Engineer: The target is a bacterial MaoC like domain protein.

Its sequence is: MTKVPLEVGNSCSFTKTVSESDVYQFGGITGDYSQMHFNEAFMKTTKYGTRIVHGVLTFAFGSTASTLIQQKYESPIPSASYGYDHLRFTAPVYFGDTLTATYTVKEVDEAAMKTYADVVVTNQDGTVVCVATHILKFFEVEGE

The starting antibody Fv is: VH: EVTLKESGPALVKPTQTLTLTCTFSGFSFDSVGQALGWIRQPPGKALEWLANINYIDRKKYNPSLKNRLTISKDTSKNQVVLTMTNMDPVDTATYYCARQLLTVMDVWGQGTMVTVSS VL: DIQMTQSPSSLSASVGDRVTITCLASEDIFSLLAWYQQKPGKAPKLLIYAASRLYSGVPSRFSGSGSGTDYTLTISSLQPEDFATYYCQQYLQFPRTFGGGTKVEIK

Analyst: All structures and binding changes here come from computational predictions, not from measurements.

Engineer: Take L:L32A in CDR-L1, numbering each chain sequentially, with H: and L: for the antibody chains and no prefix for the target. Would this variant lose grip?

Analyst: Yes, its predicted grip loosens sharply. L:Leu32 rests against Val120 and Val128, whereas with alanine no reliable binding arrangement emerges. A lone methyl group is probably too short to cover those valines.

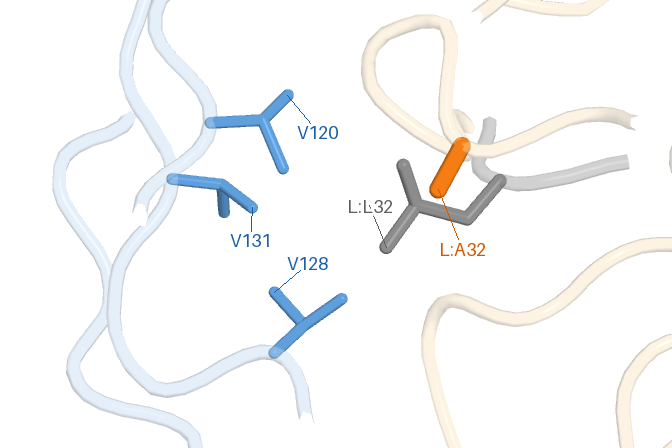
L:L32A near Val120, Val128 and Val131, with the old side chain gray, the new one orange and target residues blue. Each close-up shows one of several predicted models, with close polar atoms joined by dashes; the description keeps to bonds found in a majority of the models.

Engineer: Would L:F30R, in the same loop, strengthen binding?

Analyst: No, it greatly weakens the modelled grip. L:Phe30 lies against Arg88, Thr90 and Val131, and the variant cannot be placed with confidence. Trading an aromatic ring for a positive charge beside Arg88 plausibly costs packing and adds repulsion.

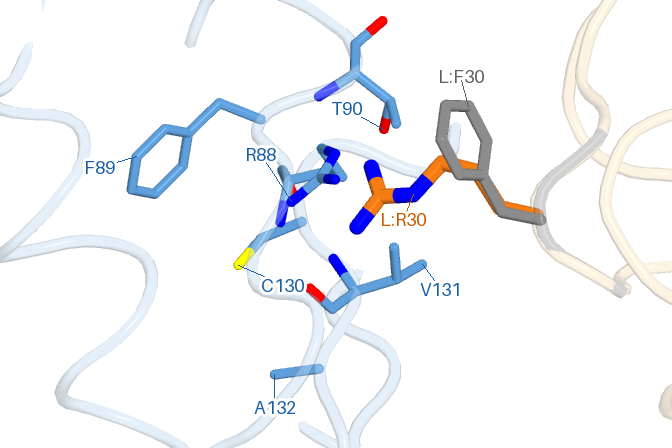
L:F30R overlaid on the parent's pose, near Arg88, Thr90 and Val131.

Engineer: Is a variant with H:I56F, L:R53W and L:L92D likely to gain or lose affinity?

Analyst: It is predicted to lose a great deal. In the parent, H:Ile56 in CDR-H2 touches Gln124. L:Arg53 in CDR-L2 meets Thr104 and Lys106, hydrogen-bonds to the Val105 backbone and forms a salt bridge with Asp118. L:Leu92 in CDR-L3 sits against Thr90 and Val128. The variant has no dependable pose. Extra bulk, the missing salt bridge or a charge beside Val128 could each contribute.

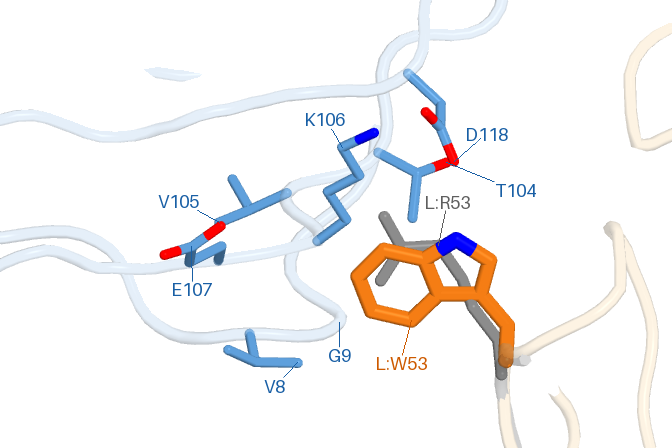
L:R53W overlaid on the parent's pose, near Thr104, Val105, Lys106 and Asp118.

Engineer: With L:F30Y, L:L32Q and L:Q93T, would the antibody hold on more firmly?

Analyst: Yes, more firmly in the prediction, and this becomes the parent sequence. L:Tyr30 keeps an aromatic ring against Arg88, Thr90 and Val131, and L:Gln32 still reaches Val120 and Val128. In CDR-L3, L:Thr93 grazes Thr127, where glutamine has no lasting contact. Elsewhere, H:Thr103 gains packing with Thr122, while H:Leu102 leaves Thr102 and L:Arg53 leaves Lys106. The interface seems to resettle, and no single replacement can take the credit.

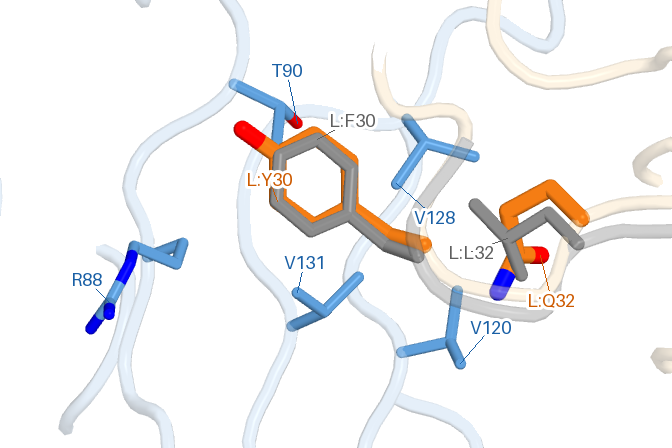
L:F30Y and L:L32Q with Arg88, Thr90, Val120, Val128 and Val131.

Engineer: If L:Q32P, L:R53H and L:L92N are made in that parent, does it lose grip?

Analyst: Yes, the computed grip is far looser. In the parent these positions touch Val120 and Val128, Thr104, and Thr90 and Val128, respectively, but the variant's contacts are uncertain. Proline may distort CDR-L1, histidine has less reach than arginine, and asparagine is more polar than leucine. Their effects cannot be separated.

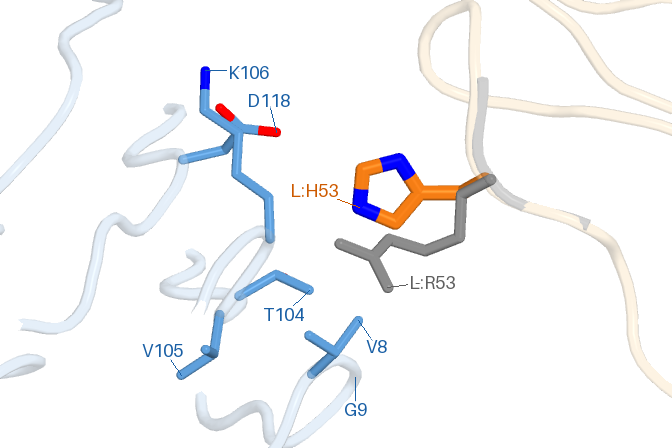
L:R53H overlaid on the parent's pose, near Thr104, Lys106 and Asp118.

Engineer: Would H:R58S in CDR-H2 strengthen the grip?

Analyst: No, predicted binding stays roughly where it is, so the parent sequence stands. H:Arg58 lies along Gln124 and Asp125 and forms a salt bridge with the latter. Serine hydrogen-bonds to Asp125 instead, and H:Asn54 gains a bond to it too. Those bonds may make up for the lost charge pair.

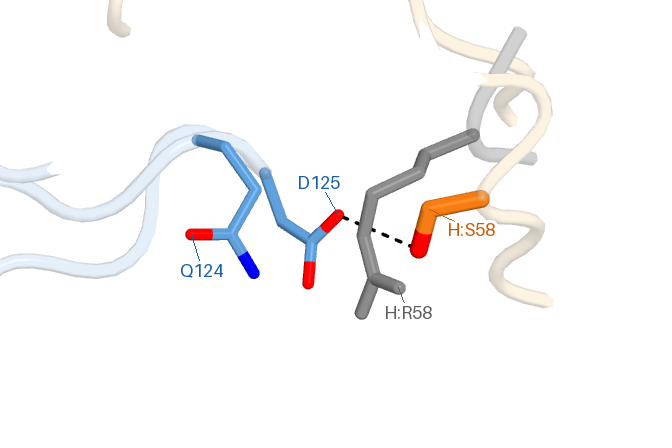
H:R58S beside Gln124 and Asp125.

Engineer: How do you assess the affinity of H:R58Y, H:K60N and L:Y30W together?

Analyst: A large loss is expected, with no convincing bound structure. H:Arg58 and H:Lys60 both form salt bridges with Asp125, and this variant removes both charges. Tryptophan may also be too large for the spot by Arg88, Thr90 and Val131. Either explanation is possible.

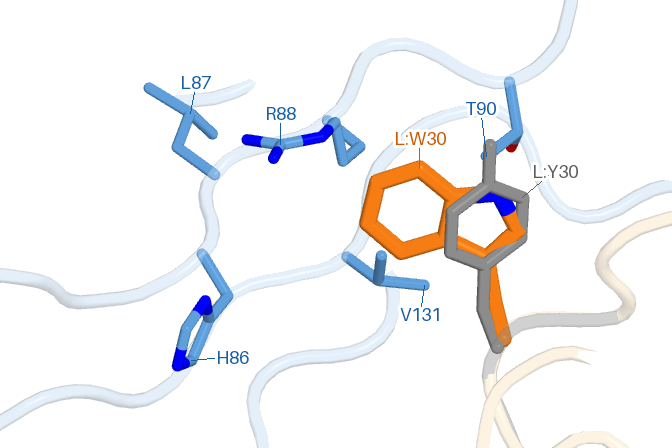
L:Y30W overlaid on the parent's pose, near Arg88, Thr90 and Val131.

Engineer: Would H:I56N, H:Q100T and L:Q32L give a firmer hold?

Analyst: No, the modelled hold is much less firm. In the parent, H:Ile56 leans on Gln124, H:Gln100 in CDR-H3 brushes Asp125 and Gly126, and L:Gln32 covers the two valines. The new contacts cannot be assigned. Leucine fits those valines in the starting design, so suspicion falls on the heavy-chain replacements or on the combination.

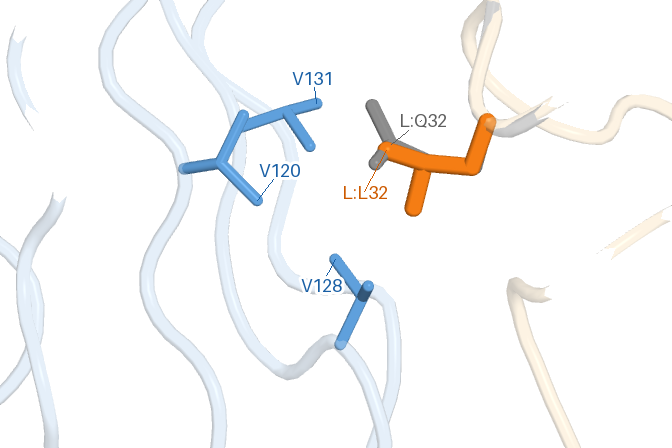
L:Q32L overlaid on the parent's pose, near Val120, Val128 and Val131.

Engineer: Would a variant carrying H:R58S, L:Y91L and L:T93K lose grip?

Analyst: Yes, its predicted grip loosens. H:Ser58 again trades a salt bridge for a hydrogen bond to Asp125. In CDR-L3, L:Tyr91 skims Gly126 and Val128, while leucine skims only Val128, and L:Lys93 gives up the faint Thr127 contact. H:Thr103 also comes away from Thr122. Since H:R58S alone is about neutral, the light-chain replacements are the likelier cause.

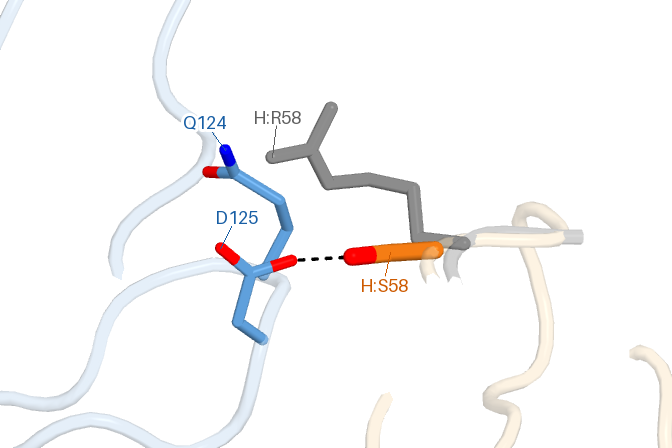
H:R58S with Gln124 and Asp125.

Engineer: Does L:Q32A alone strengthen binding?

Analyst: No, it severely weakens computed binding. Glutamine reaches Val120 and Val128, while alanine leaves the complex poorly defined. Alanine falls short of both leucine and glutamine here, which suggests that reach matters more than a purely hydrophobic side chain.

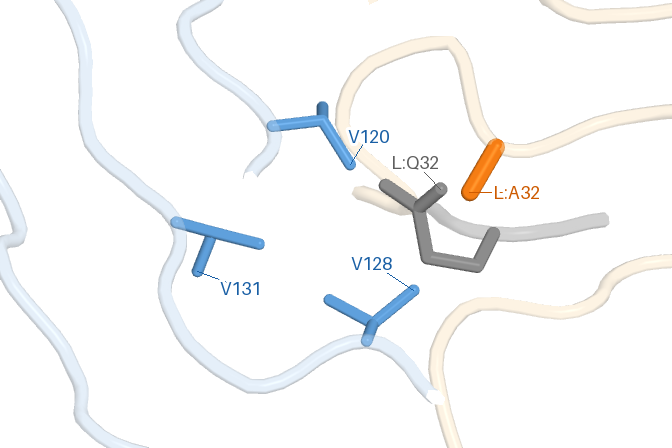
L:Q32A near Val120, Val128 and Val131.

Engineer: Is affinity likely to rise or fall when L:Q32A comes with H:N54S and H:L101Y?

Analyst: It is predicted to fall steeply. In the parent, H:Asn54 in CDR-H2 hydrogen-bonds to the Gln124 backbone, and H:Leu101 in CDR-H3 has no consistent target contact. The variant's placement is unreliable. L:Q32A could account for the loss by itself, so this says little about the other two.

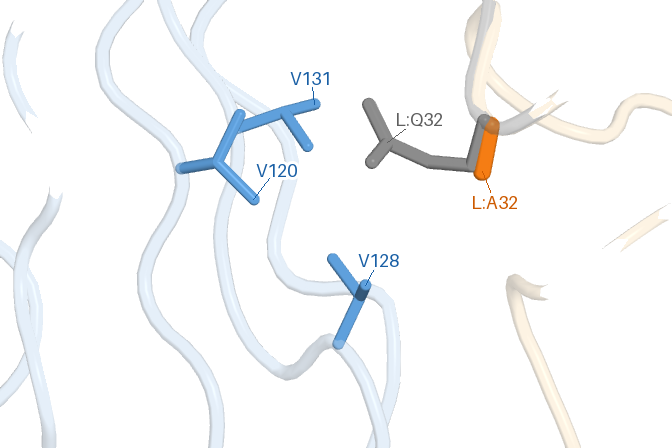
L:Q32A overlaid on the parent's pose, near Val120, Val128 and Val131.

Engineer: With only H:N54S, would the antibody hold the target more firmly?

Analyst: Yes, a firmer hold is predicted, and H:N54S joins the parent sequence. Serine gives up the bond to the Gln124 backbone and only grazes that residue, but H:Gln100 gains a hydrogen bond to the Asp125 backbone. The smaller side chain may let this target loop settle better against CDR-H3.

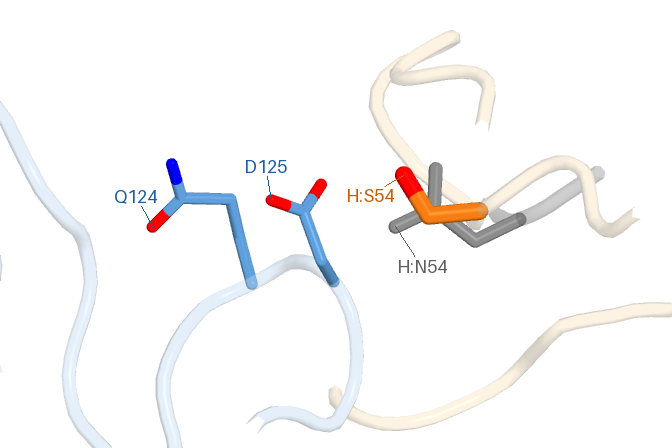
H:N54S beside Gln124 and Asp125.

Engineer: If H:S54I, H:R58K and L:F94L are made, does the grip loosen?

Analyst: Yes, the modelled grip loosens greatly. In the parent, H:Ser54 and H:Arg58 meet Gln124, H:Arg58 pairs with Asp125, and L:Phe94 in CDR-L3 covers Asp125 and Gly126. No trustworthy pose emerges for the variant. Lysine keeps the charge, but branched isoleucine may crowd the loop, and leucine lacks the flat ring that can lie over a glycine.

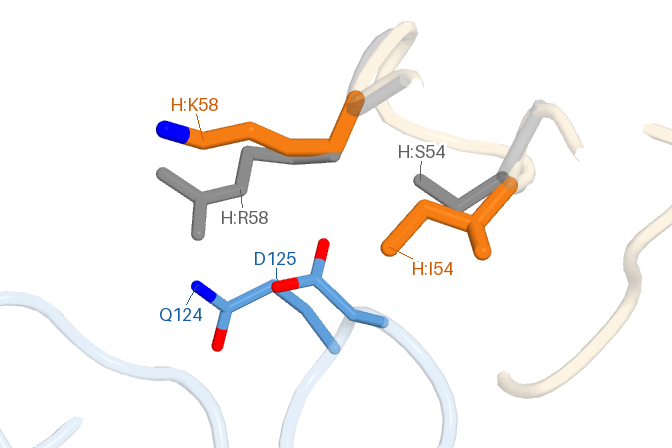
H:R58K and H:S54I overlaid on the parent's pose, near Gln124 and Asp125.

Engineer: Would H:R58H, L:R53L and L:L92F strengthen binding?

Analyst: No, expected binding is far weaker, and the new contacts are unresolved. The variant removes the arginines facing Asp125 and Thr104. It also enlarges L:Leu92, which fits against Thr90 and Val128 and shares a backbone hydrogen bond with Val128. A ring there might push the backbones apart, though that replacement is not isolated.

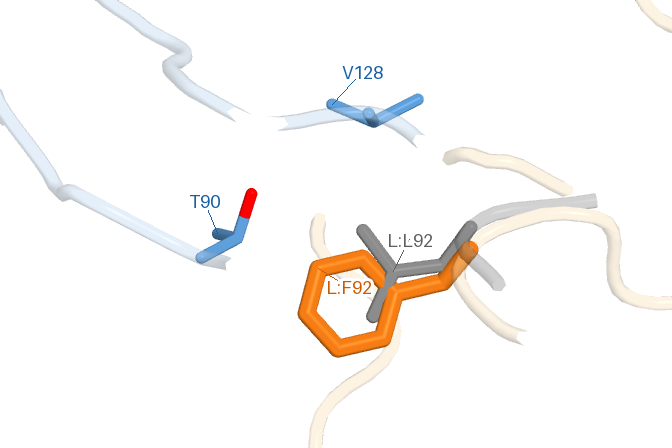
L:L92F overlaid on the parent's pose, near Thr90 and Val128.

Engineer: Is H:K60I in CDR-H2 likely to gain or lose affinity?

Analyst: Likely neither. Predicted affinity holds, and the parent sequence keeps lysine. Isoleucine still touches Asp125 but cannot form the salt bridge. That bridge appears dispensable, perhaps because H:Arg58 still supplies one.

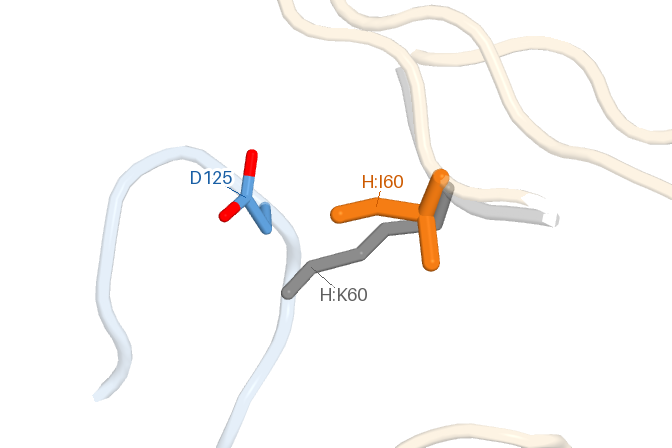
H:K60I beside Asp125.

Engineer: With L:T93D, would the hold be firmer?

Analyst: No, it is computed to be much less firm. Threonine and aspartate both just brush Thr127, so the contacts do not explain it. One possibility is that a negative charge is unwelcome near the loop carrying Asp125.

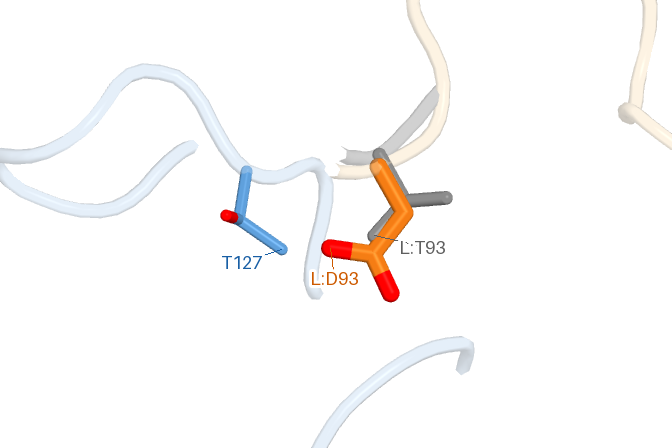
L:T93D beside Thr127.

Engineer: Which design is best overall?

Analyst: The one carrying H:N54S, L:F30Y, L:L32Q and L:Q93T. It is predicted to bind far better than the start, with a confidently modelled interface.

Its sequence is: VH: EVTLKESGPALVKPTQTLTLTCTFSGFSFDSVGQALGWIRQPPGKALEWLANISYIDRKKYNPSLKNRLTISKDTSKNQVVLTMTNMDPVDTATYYCARQLLTVMDVWGQGTMVTVSS VL: DIQMTQSPSSLSASVGDRVTITCLASEDIYSQLAWYQQKPGKAPKLLIYAASRLYSGVPSRFSGSGSGTDYTLTISSLQPEDFATYYCQQYLTFPRTFGGGTKVEIK

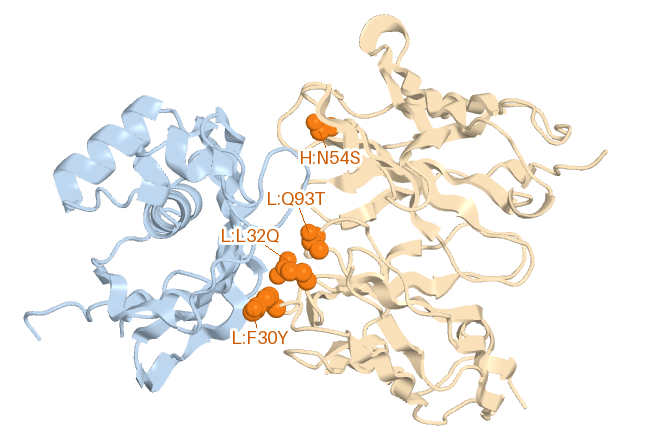
The whole final complex, with the target pale blue, the antibody pale orange and side chains that differ from the start as orange spheres.

Engineer: What does this target want from a binder?

Analyst: The predictions favor a close fit around the loop from Gln124 to Val128 and over the neighboring strands. On the light chain, that means phenylalanine or tyrosine at L:30 against Arg88, Thr90 and Val131, and enough length at L:32, as in glutamine or leucine, to reach Val120 and Val128. The best design also keeps L:Leu92 against Val128, L:Phe94 over Asp125 and Gly126, L:Arg96 bonded to the Gly126 backbone and L:Arg53 on Thr104, though none of these is changed alone.

On the heavy chain, they favor a small serine at H:54, with H:Ile56 on Gln124, H:Gln100 bonded to the Asp125 backbone and H:Thr103 on Thr122. Either H:Arg58 or H:Lys60 can give up its salt bridge to Asp125 at little predicted cost, but keeping at least one looks prudent.

The clearest things to avoid, according to the predictions, are alanine at L:32, arginine at L:30 and aspartate at L:93.